Substitutions in a minibinder against a 2'-5' RNA ligase superfamily protein

The binder covers a surface made mostly of loops and strands, rich in arginine and lysine and including a tryptophan. The target is a 2'-5' RNA ligase superfamily protein from Flavobacteriaceae, and the binder is a helical protein of 66 residues. Every structure and binding outcome here is computed, not measured.

Target sequence: MKTYSIVIQPSETIIEEVKQMKELLASKIGWFNSKNSLAHITINEFERNEKELENIKTKLTEITRYFKPQEVQFTNFDTFPNGAFFLAPNEESKQYLKQIMTSIHQKFPYPVKIKSNEPHISIGRRIQPEKIEIAKNLFPVNPNITFNCHKIALRVFNDDRKQFDIIETFPFLAEESQELIQGSLF

Starting binder sequence: VTDYEYERLVNLLDQIDQHRDDKNPARRARLVAKARKAVAYLEEHGDGEQAASILREFRAYLAEQQ

Predicted starting complex, target first:
């Protein structure tokens, strides 16, 4: 039984930019949850044995055949009431990412521990309210985080490193749905 | 070690939040019990007065989830 996660991983440039944001925030408020994690957009997190992982990979391959790559843009910092501080997408990117999330959630063959319906790139989690105010003041300029969303990644939690490792990626192939093709031709 | 245990606790809190409306109250009770054990572990083995403050907040949150 291992812990897995399905994510959208931004470009390495964006990962480094978010790492610098996390280091700056930590310099002001100290350590916080997610400080050492690499930037990503979580779709779900689940526990499964390795034997069942092949079925998951097959499903992800089939689902992602029909996804179309798109540039996404994260344009503001935001918070959730539970103390999350994060980068939020613009409206167009939000709707695109929600469609990806919904498609995966609807077709996922097993129960999950966590599923996300609000696309975001976390900076920190469960930050105390007074420290959230510090974070907001530390980043007064809206970000411009842009990358090509063209794949999802399947990750496994590495118990030795206490971090997730990517084990496989699933590119968006932009194939036409058989159902759509039939409707259009007839 | 301590950083990992805090991350594990936060993950339990997120699971409790996501299953707030669960029809199966036994699942929520198990998650709350696990989170309380994680808080207790960190209260005993965690670092400093700052850690104690945030753990009190987490304990209060867990009490509200009963």

At the start, the binder's first helix makes most of the contacts, reaching target Trp31, Asn33, Arg125, Arg126 and the strand from Lys113 to Lys115. Its third helix lies against target Arg126 and Gln128. All substitutions are in the binder, and each trial builds on the best design so far.

Trial 1 makes Y6I, V10S and Q15E in the first helix. Judged against the starting design, the variant's predicted hold is firmer, and all three carry forward. Ile6 rests on target Trp31 as tyrosine did. Ser10 trades valine's packing against target Asn33, Arg125 and Arg126 for a hydrogen bond to Asn33, while Glu15 keeps target Lys113 but leaves Ile114. Elsewhere, binder Gln50 gains a hydrogen bond to target Trp31 and binder Asp3 loses one. A hydroxyl and an acid plausibly suit this polar, basic surface, though their effects cannot be separated.

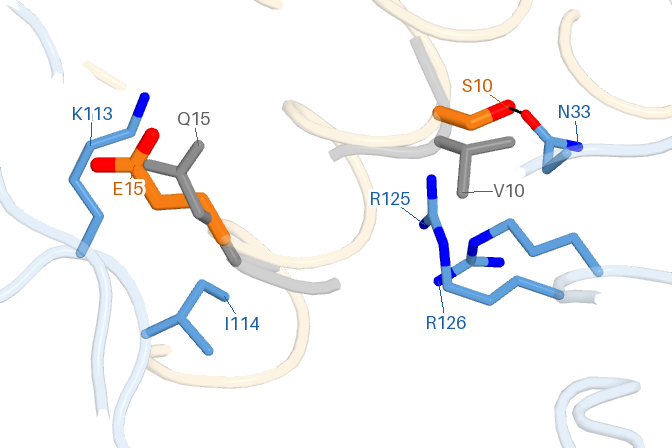
V10S and Q15E, with old side chains in gray, new ones in orange, and target Asn33, Lys113, Ile114, Arg125 and Arg126 in blue. Dashes in these pictures mark polar contacts in a single prediction; the text follows the consensus of the predictions, so the two can differ.

Trial 2 combines E7S and D14H in the first helix with S53H in the third. In short, the prediction is far worse, with no reliable placement of the binder. Beforehand, Glu7 forms a salt bridge with target Arg125, Asp14 pairs with target Arg125 and Arg126, and Ser53 only grazes target Gln128. Removing two acids from the arginine pair is the likely cause.

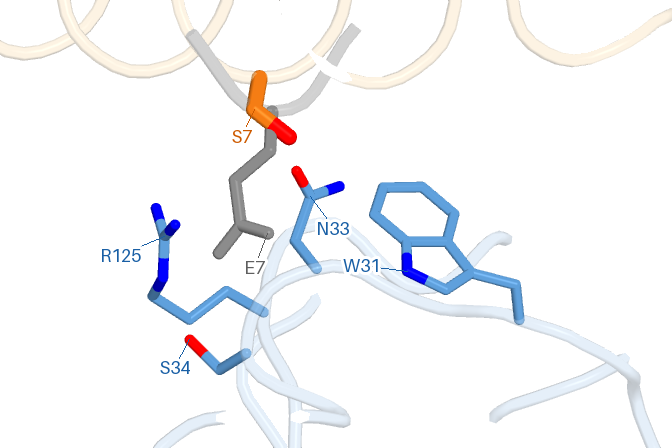
E7S overlaid on the earlier design's pose, beside target Trp31, Asn33, Ser34 and Arg125.

Trial 3 pairs E15L with the third-helix substitution E49D. The variant is predicted to bind much less strongly, and its position on the target is uncertain. Leucine removes a negative charge next to target Lys113. Aspartate keeps the charge of Glu49, which lies against target Gln128 and near Glu130, but shortens its reach. Either change could be responsible.

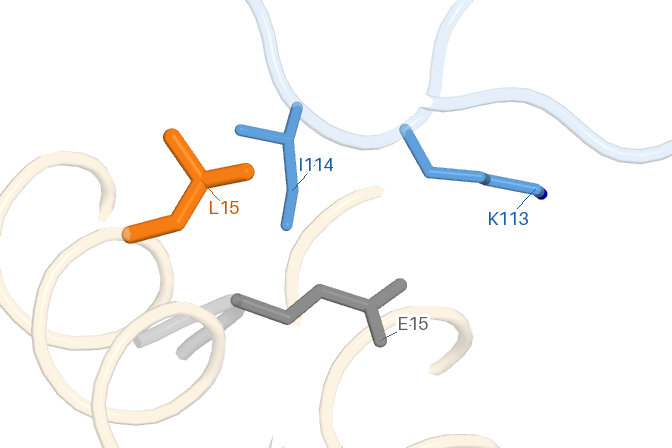
E15L beside target Lys113 and Ile114.

Trial 4 makes E7Q and E15L. Against the best design so far, the modelled hold is far looser, and no dependable complex emerges. Glu7 touches target Trp31 and hydrogen bonds to the target's Ser34 backbone as well as pairing with Arg125. Glutamine has nearly the same shape but no charge, so both substitutions remove an acid from beside a basic target residue, which may explain the loss.

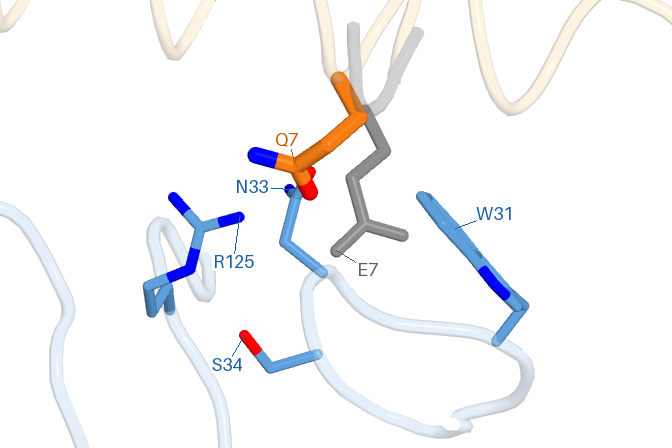
E7Q laid onto the earlier design's pose, with target Trp31, Asn33, Ser34 and Arg125.

Trial 5 introduces I6L, E15Y and E49P. Put briefly, the computed result is much worse, and the binding arrangement is unresolved. The original residues meet target Trp31, Lys113 and Gln128, respectively. Leucine is a mild change, but tyrosine replaces a charge with a bulky ring and proline constrains the backbone, so those two seem likelier causes.

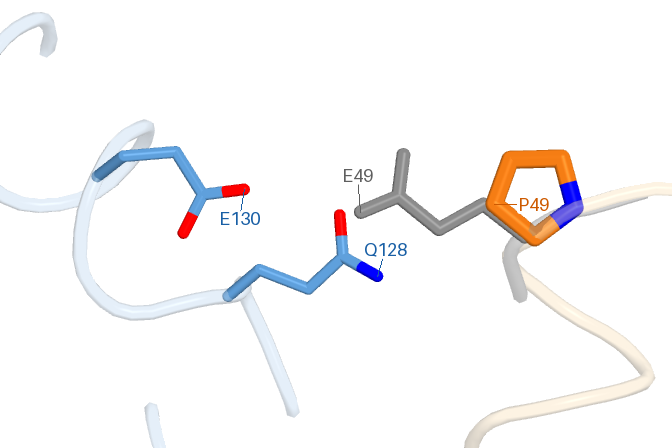
E49P overlaid on the earlier design's pose, near target Gln128 and Glu130.

Trial 6 makes L13E in the first helix and Q50M and S53A in the third. The variant is expected to bind more strongly and becomes the best design so far. Glu13 stays against target Arg126 and adds a salt bridge, while binder Glu57 loses its own bridge to that arginine. Met50 gives up glutamine's hydrogen bond to the backbone of target Trp31 but still packs there, and its flexible, nonpolar side chain may suit the ring. Ala53 drops serine's faint contact with target Gln128, and binder Arg27 gains a hydrogen bond to the backbone of target Val112. The credit belongs to the set.

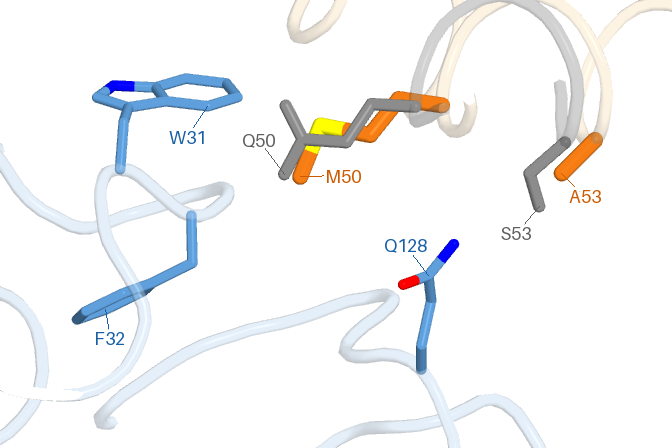
Q50M and S53A with target Trp31, Phe32 and Gln128.

Trial 7 combines the reversal E13L with D47S, in a binder loop. Compared with the best design so far, the predicted hold is firmer, and both are kept. Leu13 lies against target Arg126 without the salt bridge, binder Glu57 regains its bridge, and binder Arg27 loses its new hydrogen bond. The arginine may be better served by leucine alongside it and an acid from the third helix. Position 47 has no lasting target contact before or after, so the contacts cannot explain any part it plays.

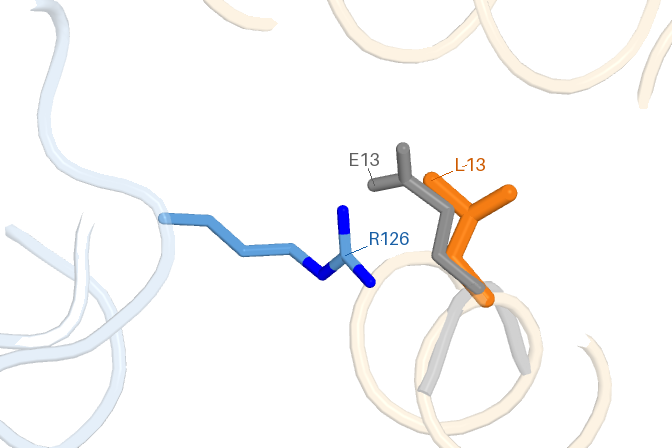
E13L beside target Arg126.

Trial 8 makes L13A and D14N. The prediction, in short, is far worse, leaving no trustworthy docking. Alanine removes most of the side chain that meets target Arg126, and asparagine cannot form Asp14's salt bridges with target Arg125 and Arg126. Losing packing and charge together probably undermines this part of the interface.

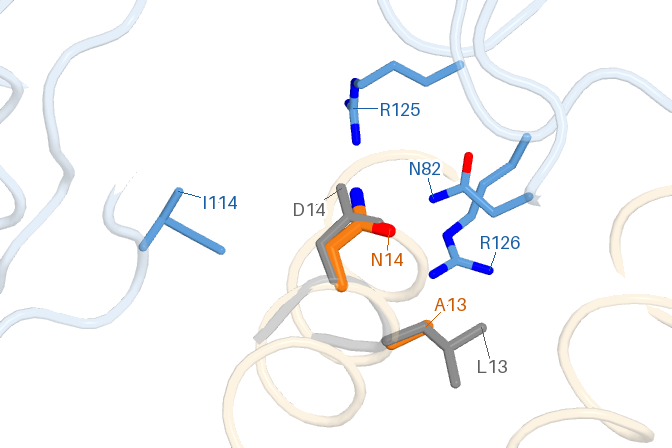
D14N and L13A laid onto the earlier design's pose, with target Asn82, Ile114, Arg125 and Arg126.

Trial 9 combines Q18M, late in the first helix, with E49P and E57Q. The variant is predicted to bind less strongly. Met18 still rests on target Ile114 and Lys115 but loses glutamine's hydrogen bond to the Lys115 backbone. Pro49 escapes the like charge of target Glu130 and makes a backbone hydrogen bond to target Gln128, but gives up the salt bridge that Glu49 now has with target Lys131. Gln57 reduces the bridge with target Arg126 to a hydrogen bond. The polar losses apparently outweigh the gains.

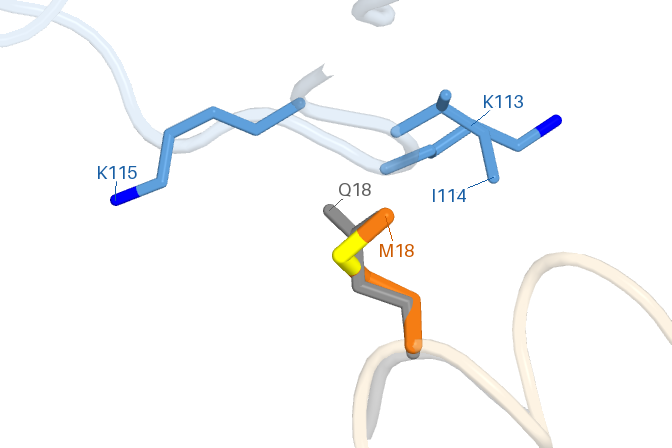
Q18M beside target Lys113, Ile114 and Lys115.

Trial 10 makes Y4K, early in the first helix, and E15N. Judged against the best design so far, the computed hold is much looser, and the binder cannot be placed with confidence. Tyr4 had lain against target Phe157 and Lys162, and Glu15 against target Lys113. The pair removes an aromatic ring and shifts the binder's charge in the positive direction, probably a poor match for those lysines.

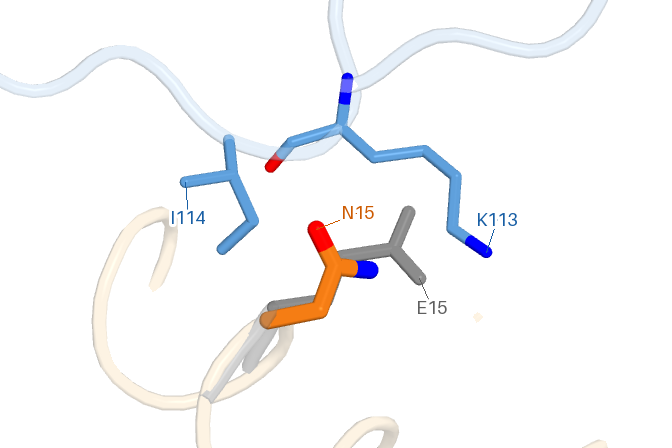
E15N overlaid on the earlier design's pose, beside target Lys113 and Ile114.

Trial 11 introduces Y4W, L13V and Q18I. Summed up, the modelled outcome is far worse. Trp4 retains target Phe157 and Lys162, and Val13 retains target Arg126, although binder Glu57 loses its salt bridge there. Ile18 keeps target Ile114 but loses both packing and hydrogen bonding with Lys115. These losses may be compounded by valine and isoleucine, which branch near the backbone and tend to suit helices less well than the residues they replace.

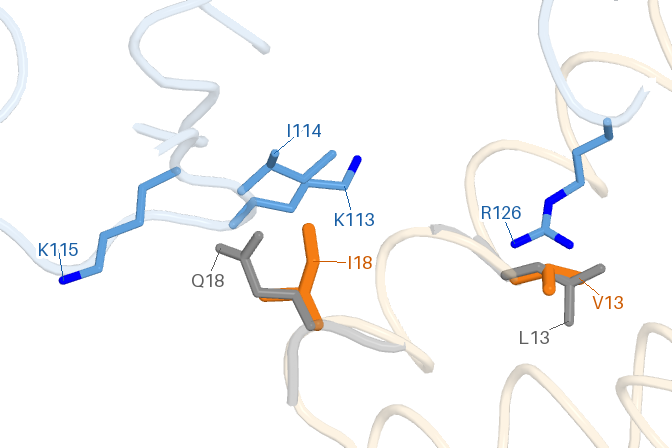
Q18I and L13V with target Lys113, Ile114, Lys115 and Arg126.

Trial 12 makes N11M and Q18S in the first helix and R27E in the second. The variant is expected to bind far less strongly. Met11 loses asparagine's hydrogen bond to target Arg125, and Ser18 only brushes the target strand, without the bond to Lys115. Glu27 loses arginine's marginal contact with target Pro111 and Val112. Binder His19 gains a hydrogen bond to the backbone of target Val112, seemingly too little to compensate.

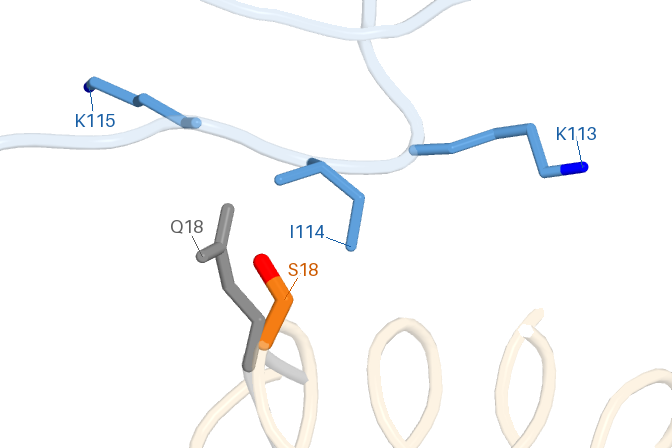
Q18S beside target Lys113, Ile114 and Lys115.

Trial 13 combines E7P, E15F and M50H. Relative to the best design so far, the predicted hold is far looser, with no settled binding mode. The acids facing target Arg125 and Lys113 are both gone, and a more polar ring replaces the methionine on target Trp31. Proline, which lacks a backbone amide hydrogen, may also disrupt the first helix.

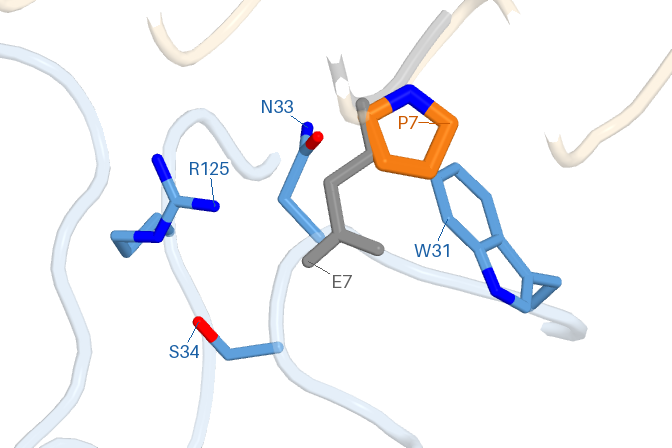
E7P laid onto the earlier design's pose, with target Trp31, Asn33, Ser34 and Arg125.

Trial 14 makes Y4L, S10K and E15N. In brief, the prediction is much worse, and too uncertain to show new contacts. Leucine removes the ring beside target Phe157, and asparagine removes the acid beside target Lys113. Lysine replaces the small serine bonded to target Asn33, plausibly bringing an unwelcome positive charge near the target's arginines.

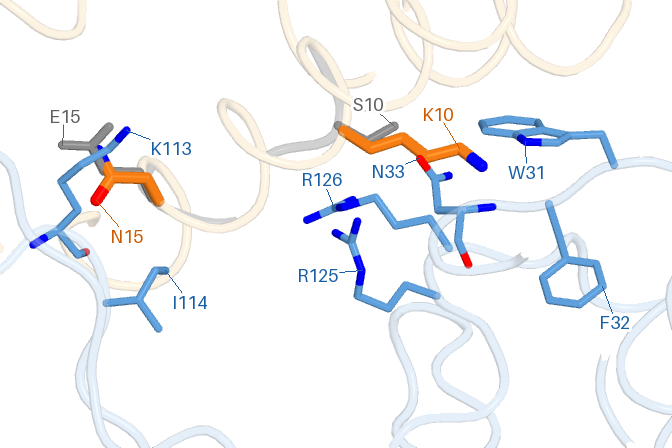
E15N and S10K overlaid on the earlier design's pose, with target residues including Asn33, Lys113, Arg125 and Arg126.

Trial 15 introduces Y4N, E7H and L13S. The variant is predicted to bind much less strongly and finds no convincing position on the target. Small polar residues replace those packed against target Phe157, Lys162 and Arg126, while histidine removes the acid paired with target Arg125. Several footholds along the first helix probably fail together.

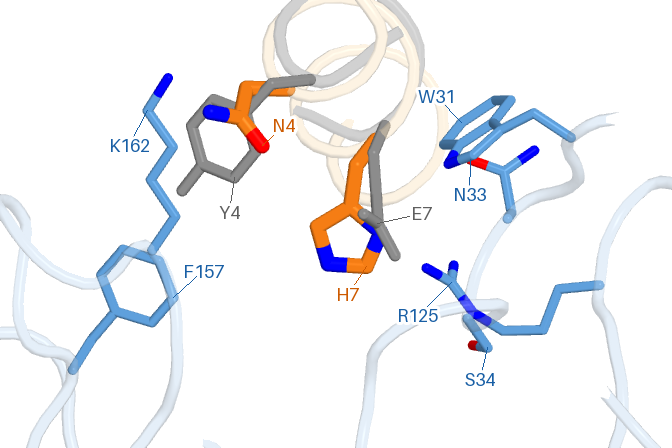
E7H and Y4N laid onto the earlier design's pose, with target Trp31, Asn33, Ser34, Arg125, Phe157 and Lys162.

The overall best design comes from trial 7 and carries Y6I, V10S, Q15E, D47S, Q50M and S53A. It is predicted to be far better than the start, with a confidently modelled interface.

Final binder sequence: VTDYEIERLSNLLDEIDQHRDDKNPARRARLVAKARKAVAYLEEHGSGEMAAAILREFRAYLAEQQ

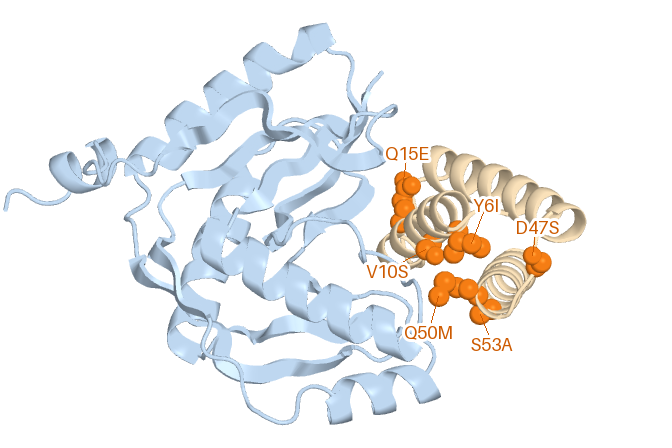
The whole final complex, with the target in pale blue, the binder in pale orange, and side chains that differ from the start as orange spheres.

Against this target, the predictions favor an acidic first helix: binder Glu7, Asp14 and Asp17 pair with the target's Arg125 and Arg126, and binder Glu15 lies against target Lys113. Third-helix Glu49 and Glu57 add salt bridges to target Lys131 and Arg126. Neutral polar side chains supply hydrogen bonds, from binder Ser10 to target Asn33, Asn11 to target Arg125, and Gln18 and His19 to the target strand's backbone. Packing comes from nonpolar Ile6 and Met50 on target Trp31, Leu13 on target Arg126, and aromatic Tyr4 on target Phe157 and Lys162.

Because substitutions always come in groups, each positional preference is an inference, and binder Asp17 and His19 are never varied. With that caution, the predictions favor keeping the acids at binder positions 7, 14 and 15 and a long hydrogen-bonding side chain at 18, while avoiding lysine at 4 or 10, proline within the first helix, and side chains smaller than leucine at 13.